# Nanobody variants against bacterial ammonia monooxygenase

The target was a bacterial ammonia monooxygenase.

Target sequence: MPKFSAVELSKIEDRKGMAFQCPGCGCAHFVQINPKFSPCWQFNGDVERPTVSPSILVKTRWADEHKVCHSFVKDGQIQFLGDCTHALAGKTVEIPDWED

Starting nanobody, numbered sequentially: QVQLQESGGGLVQAGGSLRLSCTTSGFRIKWRIPSWFRQAPGEEREFVGAITGKEGSTYYADSVKGRFTISRDNAKNTFYLQMNSLKTEDTAVYYCAALQVMPEYINDPENYPYWGQGTQVTVSS

Predicted complex (target, then binder):
Amino acid sequence: MPKFSAVELSKIEDRKGMAFQCPGCGCAHFVQINPKFSPCWQFNGDVERPTVSPSILVKTRWADEHKVCHSFVKDGQIQFLGDCTHALAGKTVEIPDWED
Amino acid sequence: QVQLQESGGGLVQAGGSLRLSCTTSGFRIKWRIPSWFRQAPGEEREFVGAITGKEGSTYYADSVKGRFTISRDNAKNTFYLQMNSLKTEDTAVYYCAALQVMPEYINDPENYPYWGQGTQVTVSS
């Protein structure tokens, strides 16, 4: 069962990449793999046991608050760093199977 | 194939309540960020609020916080906007929308690939 799925954010810009369901945030995160865009991640091509580098930092701004999800993805697992603002900060868990 | 459709709009007296629904097809809202926007005549489309499909975390514009509540029913692939203590300033076309991935700015309509057709809400004094 795949954990990463190919997605396209914009057909006009040809902004394609991978997405996965983040168990810390409860939503999908985008991983840019097209070197035309910046930032761009190295991806091992394995959608069932994905590894990407470097770390993934997602910031969502709302009012005066920031939500932060900062992680390493290796071999189908996600290791959350301590600066995450969600309950899985500092933990390593399996990435759930992708659901459309 | 992705479709979002609002329902529940109409005319209501100031101080009243109204509940909007957004039914969706072509994707599962569980793994998305269902959102509501509104647009008054002559104004730009304004963020009202959002809810994460799985976790249920909510985000509200200051102008509606405490009066509006976003909820979802993942099994029905439907999400809602409960609007209480309505004011004439709430008069607008309300749009449901959904994000596929979490953006830096959840309130920026340019980040949203999926939109409904809109439903008119009119609040009379």

All structures and outcomes below were predicted rather than measured, and real binding may differ.

(1) The first design carried R28->T + Q100->L. R28 in CDR1 had rested against target D100, and Q100 in CDR3 against target V7. The variant was predicted to gain affinity and became the baseline. T28 hydrogen-bonded to the backbone of target D100, while L100 touched target V7 and W98, nonpolar partners suited to leucine. Either change could have supplied the gain.

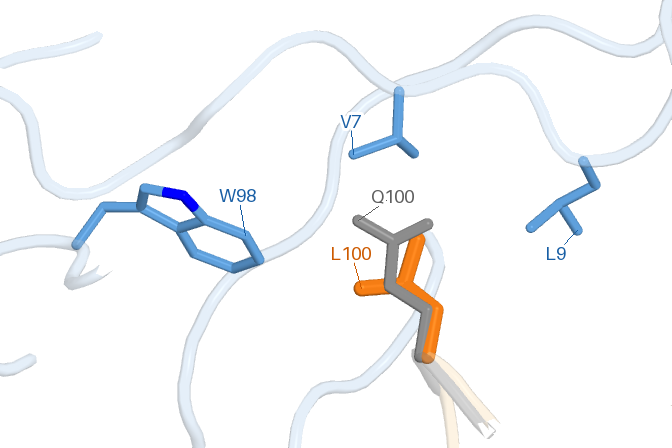
Q100->L, with the old side chain gray, the new one orange, and target V7, L9 and W98 blue. Each close-up shows one of several predicted models, with close polar atoms joined by dashes; the text follows the consensus of the predictions, so the two can differ.

(2) W31->L + K54->L replaced a CDR1 tryptophan lying against target Q21, G26, C27, P96 and E99, and a CDR2 lysine backbone-bonded to target G26. Predicted binding dropped, and the baseline stood. L31 held no stable contact, and L54 only grazed target Q21 and G26. Losing the broad indole ring was a plausible cause, though not an isolated one.

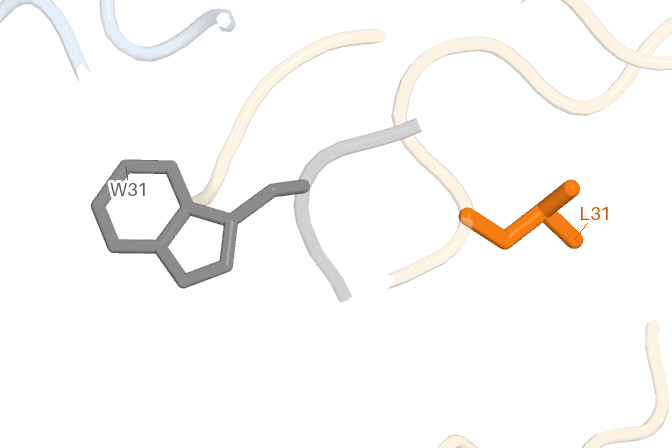
W31->L, with the previous binder superimposed on the new pose.

(3) I33->L altered a CDR1 residue in marginal contact with target C27. Computed affinity increased, and the change was carried forward. L33 touched that cysteine just as lightly, and binder L100 lost target W98, so the contacts did not explain the gain.

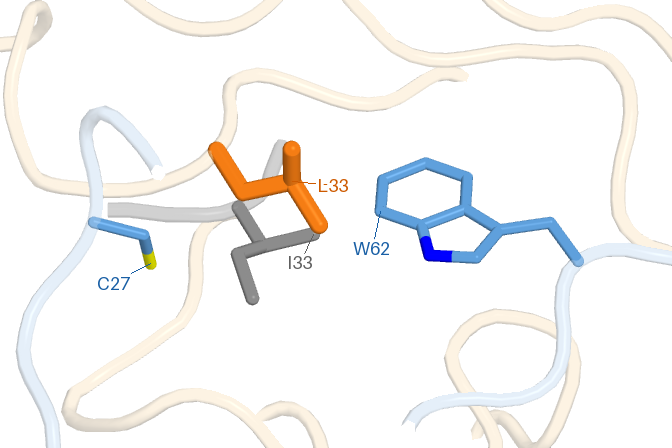
I33->L beside target C27 and W62.

(4) W31->Y exchanged the ring covering target Q21, C22, P23, G26, P96 and E99. The model indicated impaired binding, and W31 stayed. Tyrosine added a backbone hydrogen bond to target A28 but kept only Q21 and G26 of the earlier partners. Its smaller ring probably could not span the patch.

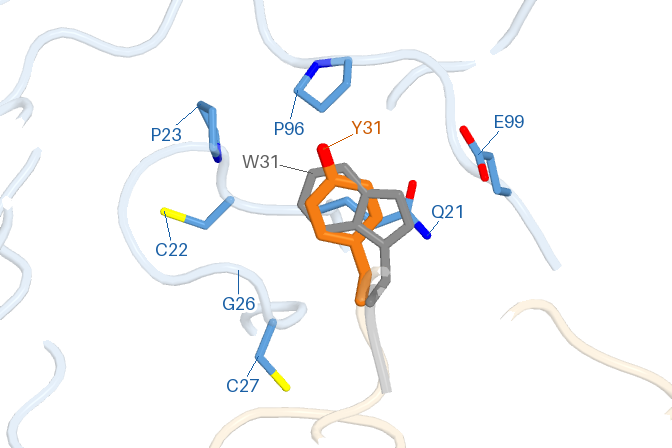
W31->Y among target Q21, P23, G26, P96 and E99.

(5) Y59->F removed the hydroxyl from a CDR2 residue resting on target W62 and K67. The variant was expected to lose affinity and was set aside. F59 kept both partners. Elsewhere, binder T28 lost its backbone bond to target D100 while other contacts formed, leaving the cause unclear.

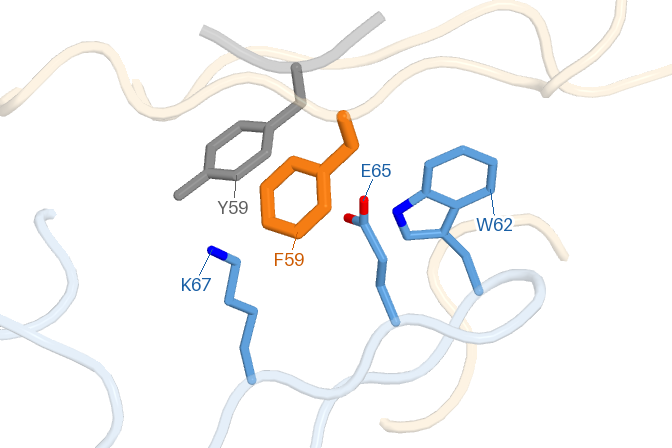
Y59->F near target W62, E65 and K67.

(6) F27->K + M102->L changed CDR1 and CDR3. F27 had grazed target D100, while M102 had touched target C27, H29 and T60 and paired its backbone with target A28. Modelled binding rose, making this design the baseline. K27 settled against target D100, and L102 added target C25 to the methionine's contacts. Lysine may have suited the acidic end of the target, and branched leucine the surface around the cysteines, but their effects were not separated.

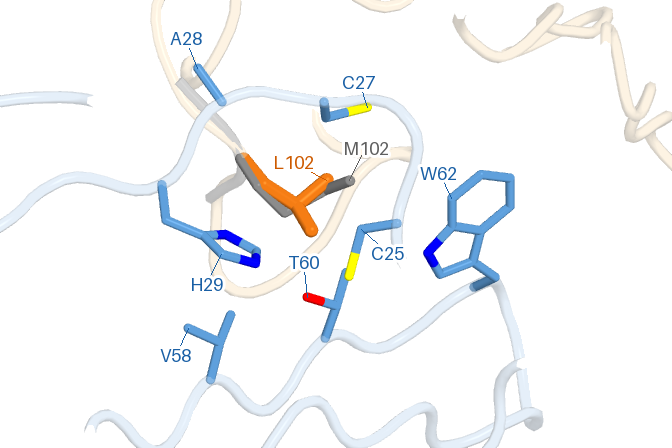
M102->L among target C25, C27, A28, H29 and T60.

(7) W31->Y was applied to this baseline, where W31 hydrogen-bonded to target Q21 and E99 and also touched target P23, G26, C27 and P96. Predicted affinity decreased, and the change was dropped. Y31 bonded to the backbone of target A28 but lost both original hydrogen bonds and all contact with target P23, P96 and E99, again suggesting insufficient reach.

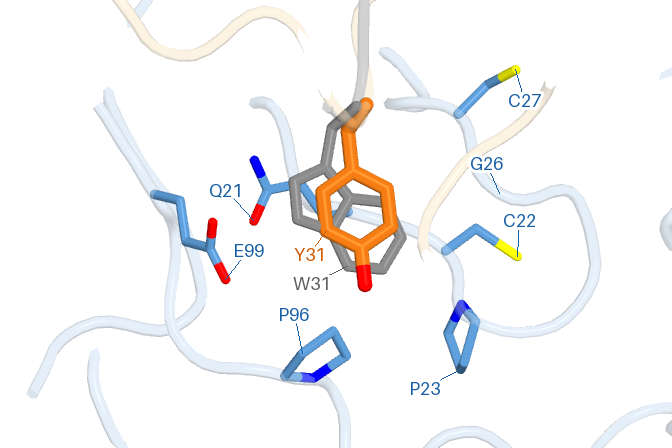
W31->Y with target Q21, P23, C27, P96 and E99.

(8) I106->L altered a CDR3 residue that leaned on target W62 and shared a backbone bond with target R61. The model pointed to impaired binding, so I106 remained. Leucine kept both interactions and added target T60. The contacts offered no explanation, although isoleucine's beta branching may have helped hold the loop's shape.

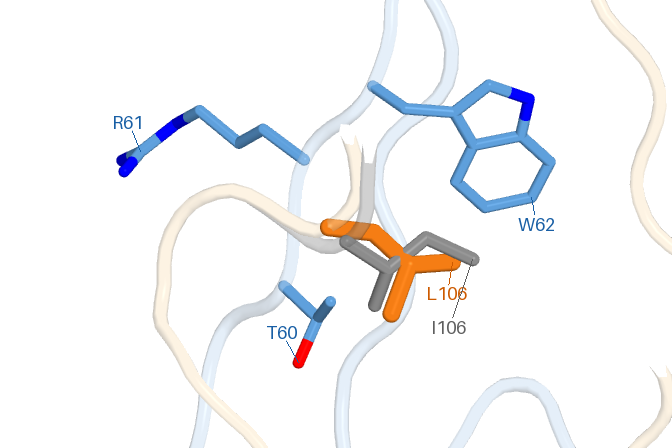
I106->L beside target T60, R61 and W62.

(9) T28->V + L100->Y replaced a threonine touching target E99 and backbone-bonded to target D100, and a leucine on target V7. The variant was predicted to lose much of its affinity and was not kept. Y100 added target W98, but V28 had no stable partner and binder W31 lost target C27. Valine may have been too nonpolar for the acidic terminus, or tyrosine too bulky.

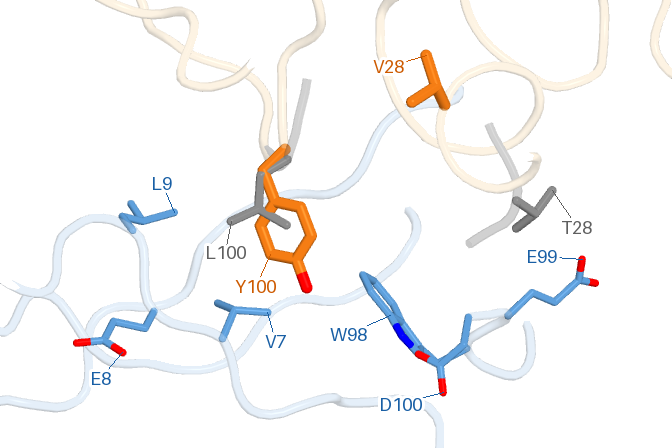
T28->V + L100->Y with target V7, W98, E99 and D100.

(10) W31->Y + T52->V changed the tryptophan bridging target Q21 and E99 and a CDR2 threonine against target W62. Computed binding fell sharply, leaving the baseline in place. V52 preserved its contact, but Y31 touched only target E99, and binder T28 and L33 also lost contacts. The fall exceeded that for W31->Y alone, suggesting an added cost from valine in this pairing.

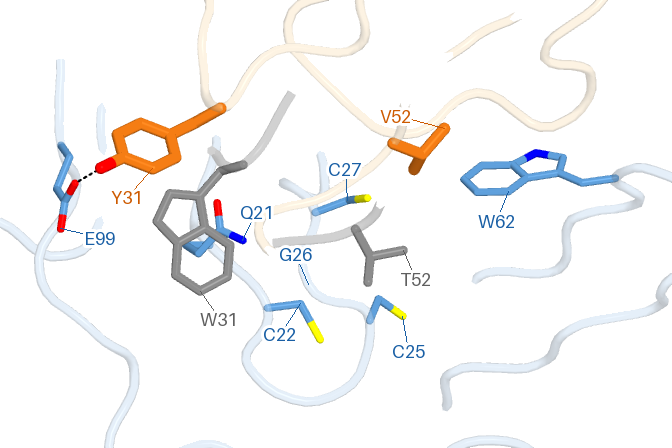
W31->Y + T52->V with target Q21, C27, W62 and E99.

(11) V101->M + N107->F changed two CDR3 residues. V101 had nestled among target L9, A28, H29 and F30, while N107 had brushed target W62 and A63. Expected affinity decreased greatly, and neither change was retained. F107 lay against target W62, but M101 kept only target H29, and binder L102 lost target H29 and T60. The longer methionine may have fitted poorly and displaced its neighbor.

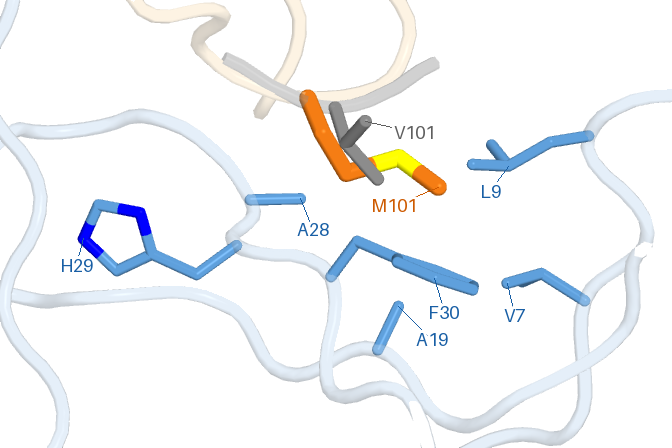
V101->M among target L9, A28, H29 and F30.

(12) W31->K + T52->M replaced the ring spanning target Q21, P96 and E99 and the threonine on target W62. The model indicated severely impaired binding, and the baseline held. K31 engaged only target E99, including a bond to its backbone, and M52 found no lasting partner. A flexible cation apparently could not replace the ring's surface, though methionine may have shared the blame.

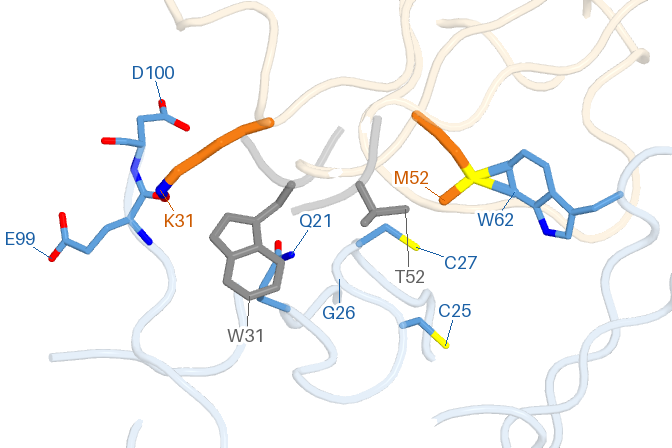
W31->K + T52->M with target Q21, C27, W62 and E99.

(13) L33->Y + L100->W enlarged two leucines, the first touching target C27 and W62 and the second target V7. The variant was predicted to lose affinity heavily and was discarded. The binder could not be placed reliably, so no new contacts could be assigned, and crowding by the rings remained a conjecture.

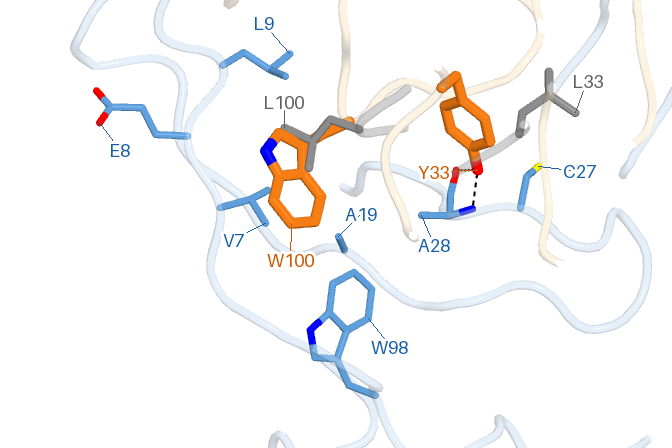
L33->Y + L100->W with target V7, L9, C27 and W98.

(14) E104->K + I106->V altered two CDR3 residues backbone-bonded to target R61, with I106 also touching target W62. Predicted binding stayed about level, and the baseline was unchanged. These contacts survived, although binder P103 lost its bond to target T60. The charge reversal was probably tolerated because position 104 bound through its backbone, while valine preserved beta branching at 106.

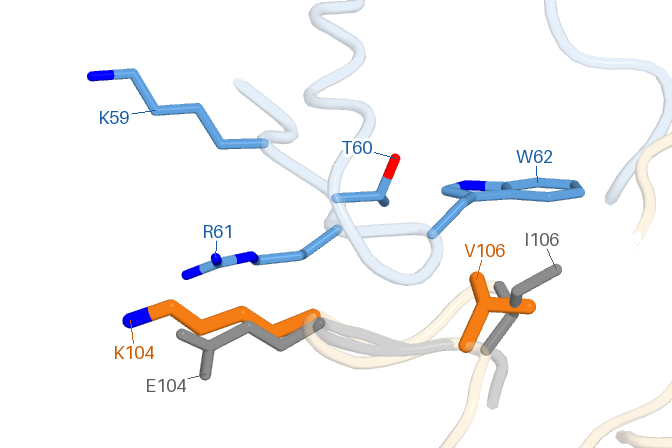
E104->K + I106->V beside target K59, T60, R61 and W62.

(15) T28->R + W31->M changed the CDR1 residues holding target D100 and the target patch around Q21 and E99. Modelled affinity decreased steeply, and both changes were rejected. R28 only brushed target D100, M31 made no stable contact, and binder K30 lost its salt bridge to target E99. Binder R32 picked up target Q21, A28 and W98, suggesting a shifted loop whose new contacts could not compensate.

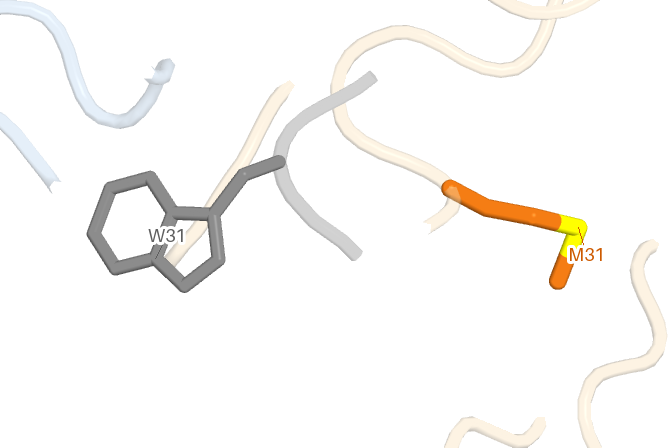
W31->M, with the previous binder superimposed on the new pose.

(16) G53->Q + I106->L replaced a CDR2 glycine lacking any regular partner and the isoleucine at target R61 and W62. The model indicated impaired binding, and the baseline remained. Q53 touched target G26 and bonded to its backbone, and L106 added target T60, but binder W31 lost its bond to target Q21. Given design 8, leucine could have accounted for the decline.

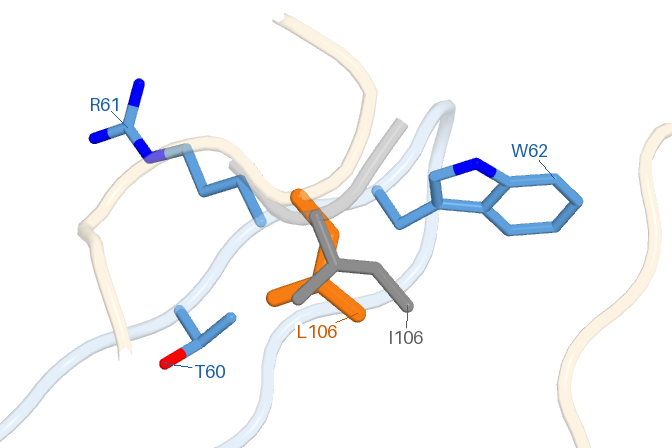
I106->L near target T60, R61 and W62.

(17) P103->V + I106->L changed a CDR3 proline whose backbone bonded to target T60 and the isoleucine at target R61 and W62. The variant was expected to bind far more weakly and was not adopted. V103 kept its bond, but L106 touched only target T60. Without the rigid proline, the loop may have slipped, compounding the cost of leucine.

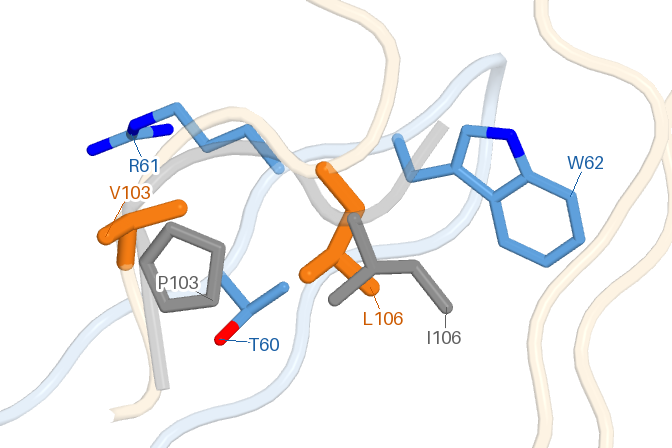
P103->V + I106->L beside target T60, R61 and W62.

Design 6 was the best overall, with predicted binding far better than the start and a confidently modelled interface. It carried F27->K + R28->T + I33->L + Q100->L + M102->L.

Final sequence: QVQLQESGGGLVQAGGSLRLSCTTSGKTIKWRLPSWFRQAPGEEREFVGAITGKEGSTYYADSVKGRFTISRDNAKNTFYLQMNSLKTEDTAVYYCAALLVLPEYINDPENYPYWGQGTQVTVSS

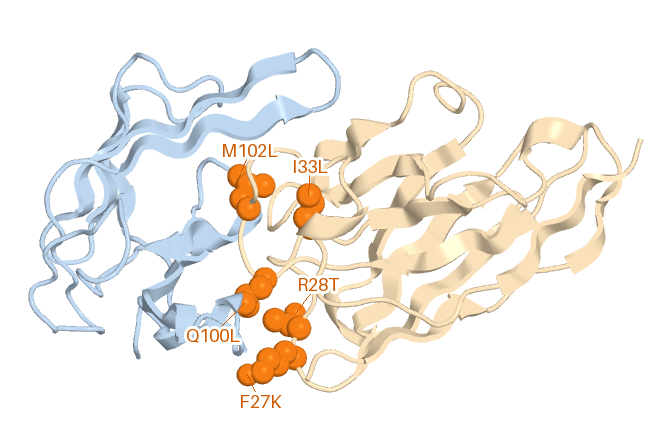
The final complex, with the target pale blue, the binder pale orange and side chains that differ from the start as orange spheres.

The predictions favored an interface carried by CDR1 and CDR3. In CDR1, the clearest preference was for tryptophan at 31, spanning target Q21, P23, P96 and E99. Polar K27, T28 and K30 met the target's acidic E99 and D100, and leucine was preferred to isoleucine at 33. In CDR3, aliphatic L100, V101 and L102 covered target V7, L9 and C27 through F30, while binder positions 103, 104 and 106 made backbone bonds to target T60 and R61. Position 106 appeared to need beta branching, whereas charge at 104 seemed to matter little. Target W62 was flanked by CDR2 residues T52 and Y59, with tyrosine favored over phenylalanine.

The predictions argued against smaller residues at binder position 31 and leucine at 106. On the evidence of paired changes only, they also discouraged aromatic rings at 33 and 100, a long side chain at 101, and replacement of T28, T52 or P103.